Side-chain recognition between a nanobody and a muconolactone isomerase domain

The surface covered by the binder is a stretch of helix with neighbouring loops and a small piece of strand, on a muconolactone isomerase domain-containing protein from Gammaproteobacteria. It mixes methionines and aromatic rings with acidic and basic side chains. The binder is a nanobody (VHH) of 116 residues. All structures here are computed, as is every judgment of whether a change helps, harms or preserves binding; none is measured.

Target sequence: MLYLLDVQIDYNAIGDRMDELMPAEWEQTEAMIRSGKLLGLWRKANAKGVVAVWDMADHVALNEQIRKMPLYPYMSQVEVVPLVPHPRYPEFAQAAAGLRERISEEE

Starting nanobody: EVQLVESGGGLVQAGGSLRLSCAASGSISDVFLEGWYRQAPGKQRVVVASILDYVLTLYSNSVKGRFTISRDNAKNTVYLQMNSLKPEDTAVYYCWLMMDSPEKYWGQGTQVTVSS

Backbone model:
């Protein structure tokens, strides 16, 4: 099931933990890419969070993965919009396949 | 390889101002996070001010409203304007950056001493 996530992050509250938590966040992000669960990721232009597209099994799996993210305690807002593939351009739902293959080979 | 060179430290009376500079050189790609830490005698190194993604300025509560971080993109230089200095601001100030990897780069530090 496809989900758009609009995430606001309070980076100032992270403080001295930034150098611990950001590498851990990148590790979880790459694990999601390898497993095919992360289909799109953008940093917001104001740097206050990210927008992502996740492919999760169900709503329980979605909530579990959100809470597993190292930055979860600092996500000041998480808005979720369920999605379906565009009927004319369904290939956008598969755009991460090349990135997933590259990251898996680096393991 | 990245090299960071701090300048602008010194001795100043309480209520005074200083401006620190940190010039970055070497193989610099997109900087994720950059800024200033400080270490007071006998204390741990703590964050003072940062710039995230060249855009978002972040400050510790102890310096908010008194210190201003900025950068000159053309010179790859980060500045810390320190106003209304207090004796508790006395520390070695280190500039720091992180690119899109866990590797961190540090300057050698510059001493700031605020006399009462």
């Amino acid at each position: 099931m496809l989900y758009l996530l609009d995430v606001q992050i309070d980076y100032n509250a992270i403080g001295d933990r930034m150098d611990e938590l950001m590498p851990a966040e990148w590790e979880q992000t790459e694990a999601m890419i390898r497993s095919g669960k992360l289909l799109g990721l953008w940093r917001k232009a104001n740097a206050k969070g990210v927008v992502a597209v996740w492919d999760m099994a169900d709503h329980v799996a979605l909530n579990e993965q959100i809470r597993k993210m190292p930055l979860y305690p600092y996500m000041s807002q998480v808005e979720v919009v369920p999605l379906v593939p565009h009927p004319r351009y369904p290939e956008f739902a598969q755009a991460a396949a090349g990135l997933r293959e590259r990251i898996s080979e680096e393991e | 390889e990245v090299q960071l060179v701090e300048s602008g430290g010194g001795l100043v009376q309480a209520g005074g101002s200083l401006r620190l500079s940190c010039a970055a050189s070497g193989s610099i790609s997109d900087v994720f996070l950059e800024g200033w830490y400080r270490q007071a005698p006998g204390k741990q190194r703590v964050v003072v001010a940062s710039i995230l993604d060249y855009v978002l300025t972040l400050y510790s509560n102890s310096v908010k409203g008194r210190f201003t971080i900025s950068r000159d993109n053309a010179k790859n230089t980060v500045y810390l304007q320190m106003n209304s200095l207090k004796p508790e601001d006395t520390a070695v100030y280190y500039c720091w950056l992180m690119m899109d990897s866990p590797e961190k780069y540090w300057g050698q530090g510059t001493q700031v001493t605020v006399s009462s």

Residues are numbered sequentially along each chain, not by an antibody scheme. In the starting model, the binder's CDR1 places Phe32 against the target's Met22, Trp26 and Arg43, and Leu33 against Met18. In and beside CDR2, Leu52, Leu56 and Leu58 cover the target's Tyr11, Asn12, Ala47 and Lys48, while Asp53 pairs with Arg43. CDR3 lies along the target's Asp19, Pro23 and Trp26, and framework residue Val47 meets Gly15 and Asp16. Each step makes one or more substitutions in the running best, initially this design, and is compared with it.

Step 1. Variant S101F, in CDR3, is predicted to be affinity-preserving. The binder's Ser101 only grazes the target's Trp26, whereas phenylalanine rests against both Trp26 and Pro23. Meanwhile the neighbouring binder residue, Pro102, loses its own contact with Pro23, so the ring may be exchanging one contact for another with little net gain. The starting design remains the running best.

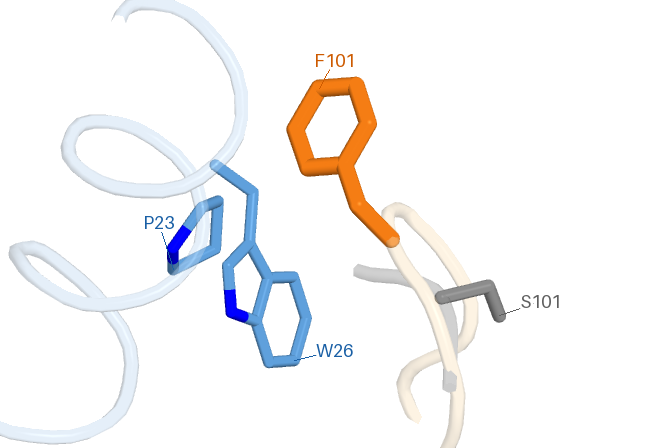
S101F beside the target's Pro23 and Trp26, with the old side chain in gray, the new one in orange and target residues in blue. In every panel, a dashed line is a polar contact in that particular model; only those that persist from model to model count as bonds in the text.

Step 2. In the F32T variant, the modelled interaction with the target is roughly preserved. Phe32 in CDR1 spans the target's Met22, Trp26 and Arg43, and threonine is much smaller and more polar. The variant cannot be placed on the target with confidence, however, so its contacts are unknown and the tie is weak evidence that the ring is dispensable. Phe32 is kept.

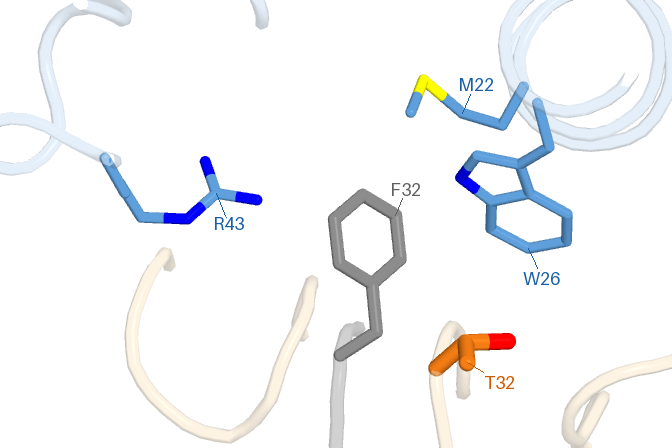
F32T with the target's Met22, Trp26 and Arg43.

Step 3. Modelling W96H together with M99N, both in CDR3, suggests far better binding to the target. Trp96 scarcely reaches the target's Asp19, but the smaller histidine lies against it and forms a hydrogen bond, a natural pairing for an imidazole and a carboxylate. Position 99 only brushes the target's Trp26, whether methionine or asparagine. Elsewhere, the binder's Lys104 gains a hydrogen bond to the backbone of Asp19, Phe32 reaches Met18, and Met98 gives up Trp26 for Pro23. Better recognition of Asp19 is a plausible cause, although neither substitution is tested alone and the credit belongs to the pair. Both enter the running best.

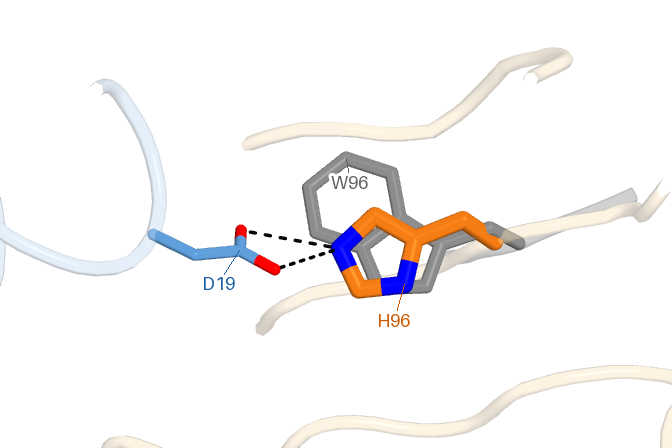
W96H beside the target's Asp19.

Step 4. The predicted interaction between the target and the D100E variant benefits. Asp100 in CDR3 makes only marginal contact with the target's Trp26. Glutamate carries the same charge one methylene farther out, and it both lies against Trp26 and forms a salt bridge with the target's Arg43. Since the charge is unchanged, the gain probably comes from reach. D100E is carried forward.

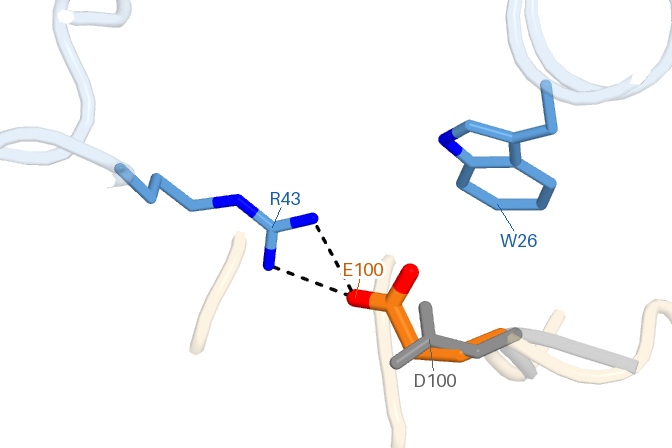
D100E with the target's Trp26 and Arg43.

Step 5. The combination of F32V and Y59K, compared with the running best, is predicted to reduce affinity for the target. The binder's Phe32 now touches the target's Met18, Met22, Trp26 and Arg43, of which valine keeps only Trp26. At position 59, by CDR2, lysine retains the backbone hydrogen bond that tyrosine makes to the target's Asn12. The binder's Leu33, Leu52 and Leu56 find new partners, but Met98 loses both target methionines and Leu56 leaves Lys48. This looks like a less complete fit, though the step cannot apportion the loss between the substitutions. Neither is retained.

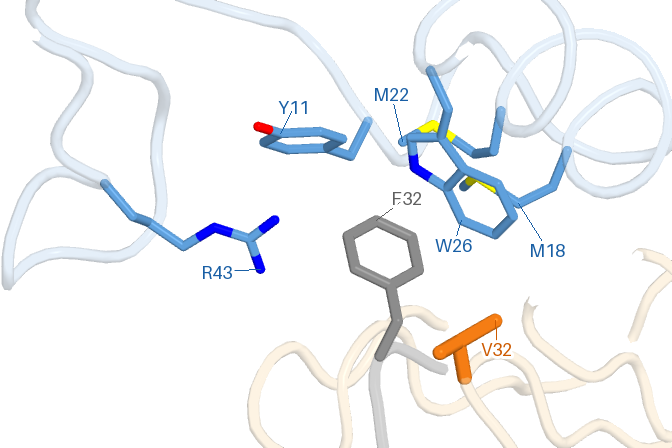
F32V with the target's Tyr11, Met18, Met22, Trp26 and Arg43.

Step 6. On this prediction, V55L would make binding essentially no different. Val55 in CDR2 sits against the target's loop residue Asn46, and leucine does the same without acquiring another partner. The site seems to accept either aliphatic side chain, with no reward for the extra carbon. Val55 stays.

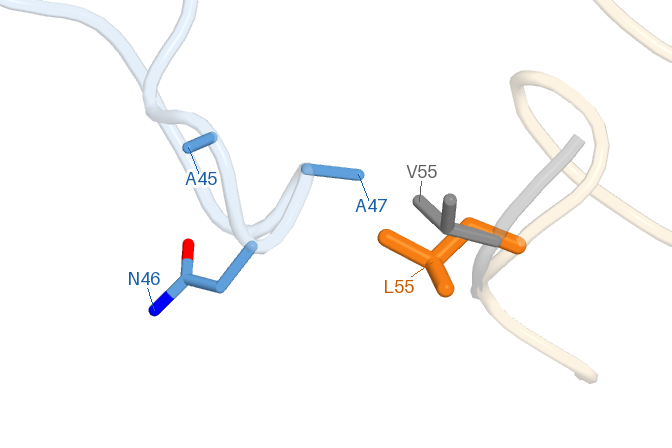
V55L beside the target's Ala45, Asn46 and Ala47.

Step 7. Variant L58F is predicted to be strongly affinity-lowering. Phenylalanine meets the same target residues as Leu58 in CDR2, namely Tyr11 and Asn12. The losses appear elsewhere: the binder's Tyr59 no longer makes its backbone hydrogen bond to Asn12, and Phe32 parts from Met18. The larger, rigid ring may hold this edge of the binder away from the target, which matters because hydrogen bonds tolerate little displacement. Leu58 is kept.

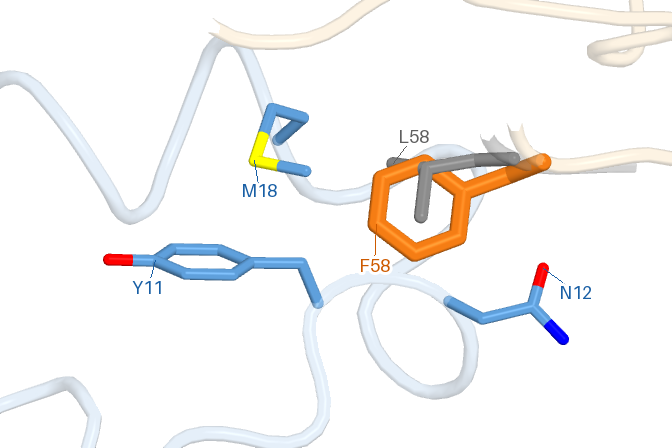
L58F with the target's Tyr11, Asn12 and Met18.

Step 8. With F32V and L58W together, the computed interaction with the target is greatly weakened. The variant removes the binder's ring from the patch around the target's Met22 and Trp26, and puts a still bulkier ring where leucine meets Tyr11 and Asn12. No reliable bound arrangement emerges, so the new contacts cannot be described. The result agrees with crowding at position 58, but the valine may also contribute. The running best is unchanged.

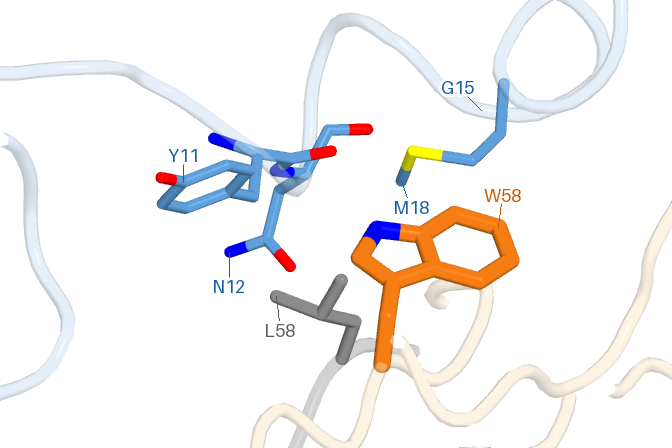
L58W with the target's Tyr11, Asn12, Gly15 and Met18.

Step 9. Modelling F32H suggests much poorer binding to the target. Histidine is aromatic, but smaller and more polar than phenylalanine, and it holds on to the target's Trp26 while losing Met18, Met22 and Arg43. The binder's Leu56 moves from Ala47 and Lys48 to Tyr11, and Met98 loses Met18. New contacts from Val47 to the target's Asp16 and from Leu52 to Met22 evidently do not compensate. A flat ring alone appears insufficient on this largely nonpolar patch, and Phe32 remains.

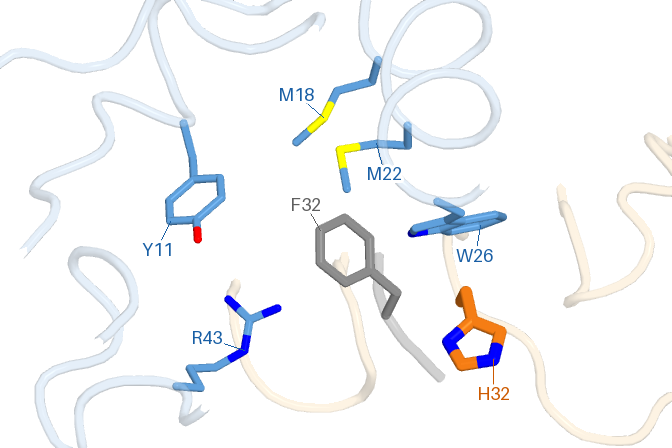
F32H with the target's Tyr11, Met18, Met22, Trp26 and Arg43.

Step 10. The predicted interaction between the target and the H96R variant suffers badly. The binder's His96 both hydrogen-bonds to the target's Asp19 and fits closely against it. Arginine offers a salt bridge instead, but the close fit goes, as does the contact between the binder's Met98 and Asp19. With bulky tryptophan also making little contact here, the position seems to suit a compact hydrogen-bonding group, and opposite charge is no guarantee of a gain. His96 is kept.

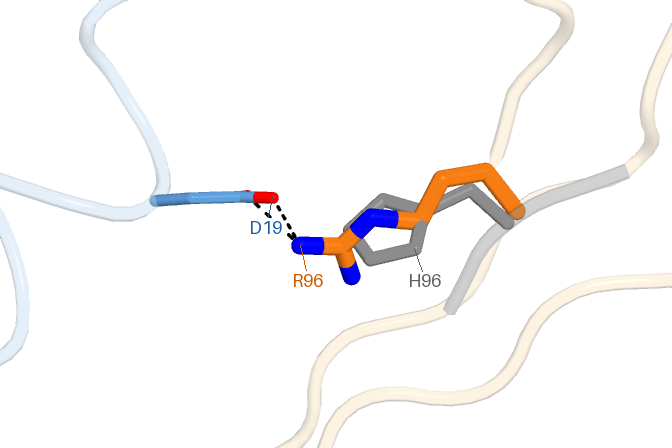
H96R beside the target's Asp19.

Step 11. F32T, now made in the running best that carries W96H, M99N and D100E, is predicted to reduce affinity sharply. Of the target residues that Phe32 touches, threonine reaches only Trp26. The binder's Leu52 takes up contact with Met18 and Met22, and Leu33 with Asp19, while Val46 loses Asp16, Leu56 loses Lys48 and Met98 loses Met18. The same substitution ties in step 2, but against a design predicted to be much weaker and with an uncertain placement. The ring's value may show only once the rest of the interface fits well. The substitution is dropped.

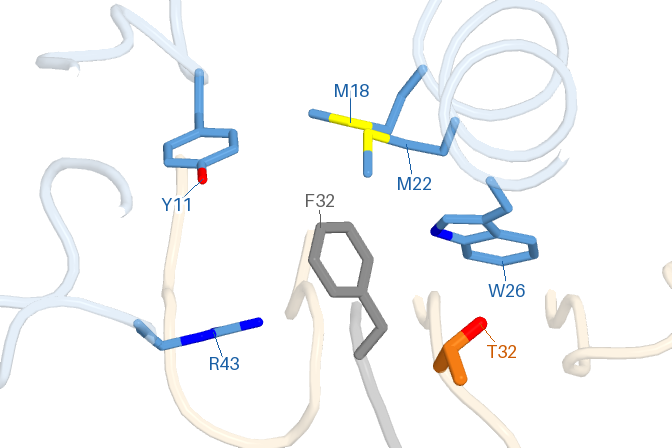
F32T with the target's Tyr11, Met18, Met22, Trp26 and Arg43.

Step 12. On this prediction, V55P would make binding much weaker. The contact of Val55 with the target's Asn46 disappears, and proline finds no lasting replacement. The adjacent binder residue Leu56 loses Lys48, and Met98 in CDR3 loses Met18 and Met22. Because leucine is tolerated here, the likely difficulty is proline's restricted backbone and missing amide hydrogen, which could reshape CDR2 and shift the whole binder. Val55 is retained.

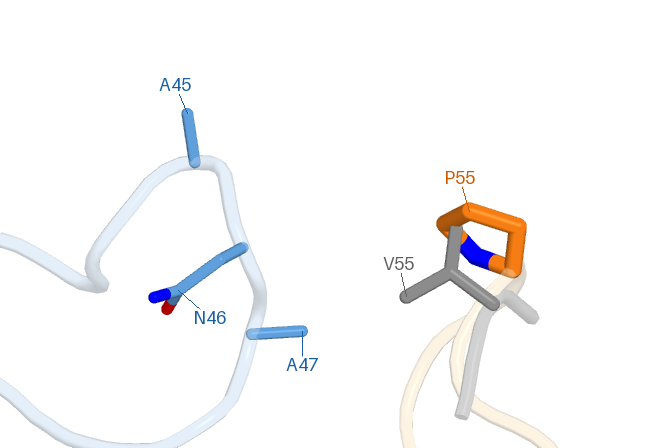
V55P beside the target's Ala45, Asn46 and Ala47.

Step 13. Variant F32M is predicted to be strongly affinity-lowering. Methionine is hydrophobic and fairly large, yet it too keeps only Trp26 among the target partners of Phe32. The binder's Met98 loses Met18 and Met22, and Glu100 loses Trp26, although Val47 gains Asp16. Taken with histidine, threonine and valine, this suggests that the site needs breadth and nonpolar character together, and that the phenyl ring helps to seat CDR3. Phe32 stays.

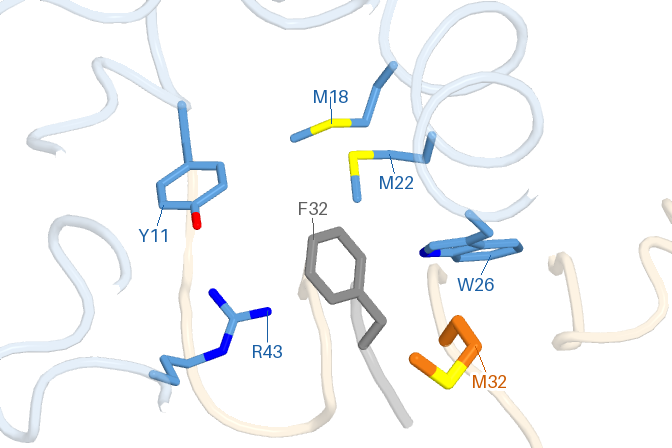
F32M with the target's Tyr11, Met18, Met22, Trp26 and Arg43.

Step 14. In the K104N variant, the modelled interaction with the target is greatly weakened. Lys104 in CDR3 lies along the target's Asp19 and hydrogen-bonds to its backbone, whereas the short, neutral asparagine hardly reaches it. The binder's His96 also loses its hydrogen bond to Asp19, and Phe32 loses Met18. Lys104 and His96 thus appear to work together, with the lysine's length and perhaps its charge supporting the arrangement. Lys104 is kept.

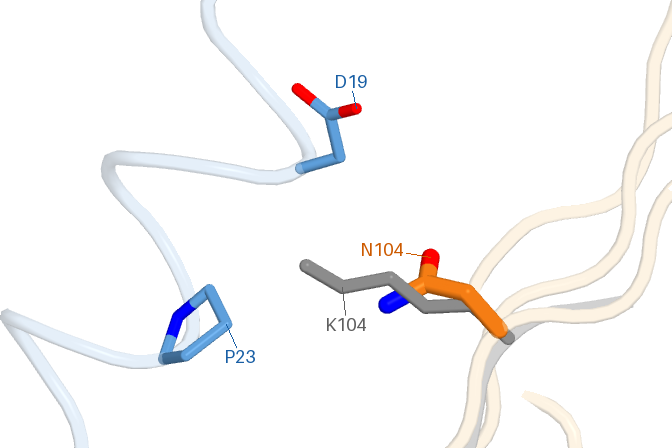
K104N with the target's Asp19 and Pro23.

Step 15. Modelling D53Y together with P102D suggests poorer binding to the target. In CDR2, tyrosine rests against the target's Arg43 and Ala47 but cannot supply the salt bridge that Asp53 makes to Arg43. In CDR3, aspartate touches Pro23 and Trp26 just as Pro102 does, bringing a charge to a nonpolar surface. The binder's Phe32 also loses Arg43, Met98 loses Pro23, and Glu100 loses Trp26. Either substitution could be responsible, and neither is carried forward.

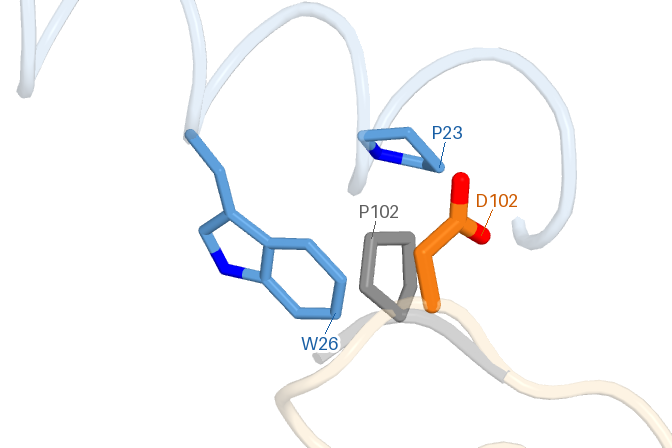
P102D beside the target's Pro23 and Trp26.

Step 16. The predicted interaction between the target and the P102G variant benefits. The binder's Pro102 lies against the target's Pro23 and Trp26, while glycine keeps only a faint contact with Trp26. Glu100 also loses Trp26, and the one gain is between framework residue Val47 and the target's Asp16. These contacts do not explain the improvement. Possibly glycine's backbone freedom lets CDR3 settle with less strain. P102G joins the running best.

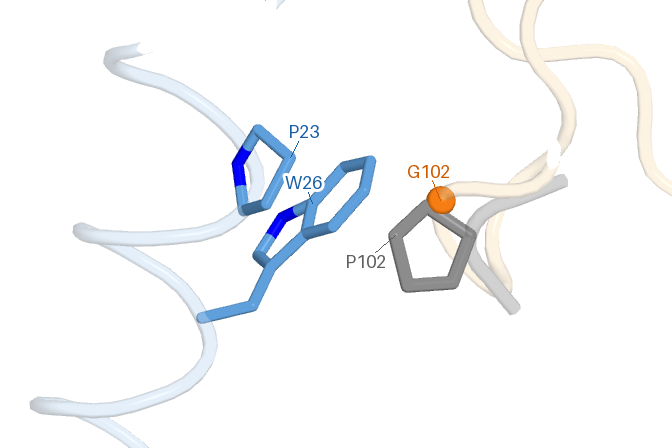
P102G beside the target's Pro23 and Trp26.

Step 17. The pair D30G and E34I, compared with the running best, is predicted to preserve affinity for the target. Neither CDR1 position has a persistent target contact before or after substitution, although the binder's Met98 loses its contact with Asp19. Removing these two negative charges together seems to matter little, as suits residues that do not engage the target. The running best keeps Asp30 and Glu34.

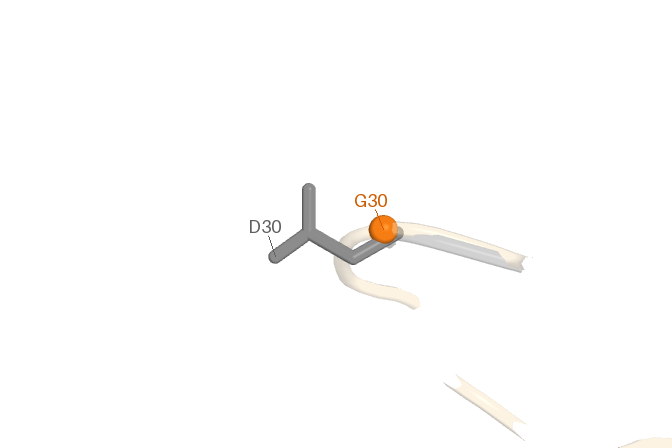
D30G, with no target residue near enough to be drawn.

Step 18. On this prediction, L33V would leave binding about the same. Leu33 in CDR1 rests on the target's Met18, which the shorter valine only just reaches. That contact apparently contributes little, perhaps because the binder's Met98 also covers Met18. Leu33 remains.

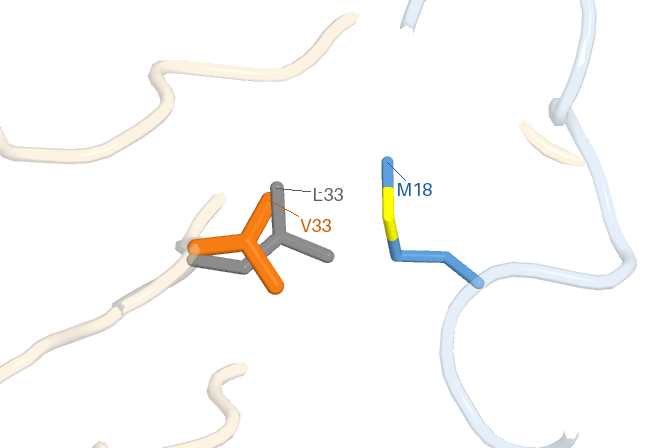
L33V beside the target's Met18.

Step 19. Variant Y59K is predicted to be affinity-lowering. The hydrogen bond from the binder's backbone at position 59 to the target's Asn12 survives, so the contacts give no account of the loss. Tyrosine may help to support the nanobody's own structure, or the added charge may be unfavorable. The result also shows that Y59K could account for some of the decline in step 5. Tyr59 is kept.

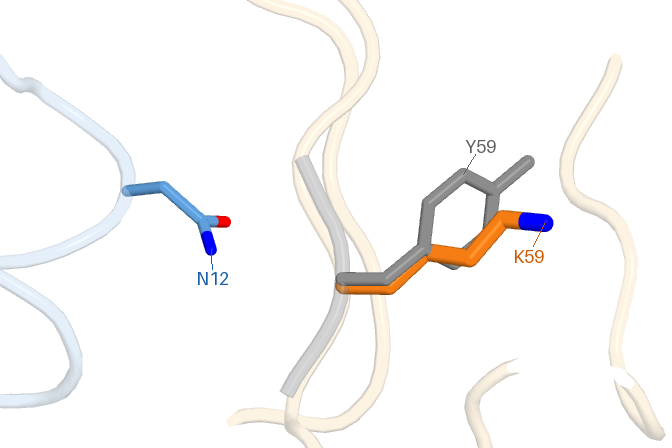
Y59K beside the target's Asn12.

The best design overall is the one from step 16, carrying W96H, M99N, D100E and P102G, all in CDR3. It is predicted to bind far better than the starting nanobody, and its interface is modelled with confidence.

Final nanobody: EVQLVESGGGLVQAGGSLRLSCAASGSISDVFLEGWYRQAPGKQRVVVASILDYVLTLYSNSVKGRFTISRDNAKNTVYLQMNSLKPEDTAVYYCHLMNESGEKYWGQGTQVTVSS

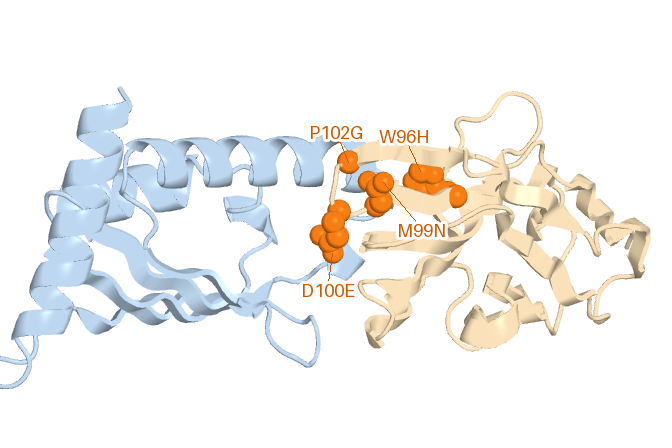
The whole final complex, with the target in pale blue, the binder in pale orange and the side chains that differ from the start as orange spheres.

On this target, the predictions favor a broad nonpolar ring at binder position 32, where phenylalanine covers the target's Met22, Trp26 and Arg43, with the binder's Met98 alongside on Met18, Met22 and Pro23. The target's Asp19 is best served by a compact hydrogen-bonding histidine at 96, introduced together with Asn99, and a long lysine at 104. Its Arg43 pairs with the binder's Asp53 and with a glutamate at 100, which has the reach that aspartate lacks there. Leucine at 58 fits against the target's Tyr11 and Asn12 while leaving the backbone hydrogen bond from position 59 intact. Tyrosine is preferred to lysine at 59, and glycine to proline at 102.

Modest aliphatic changes at binder positions 33 and 55, phenylalanine at 101 and the paired changes at 30 and 34 are predicted to make little difference. The predictions disfavor smaller, more polar or more flexible replacements for Phe32 once CDR3 fits well, along with aromatic bulk at 58, proline at 55, arginine at 96, a short neutral side chain at 104, and D53Y combined with P102D. Throughout, they favor side chains that fit their own site without disturbing the contacts of their neighbours.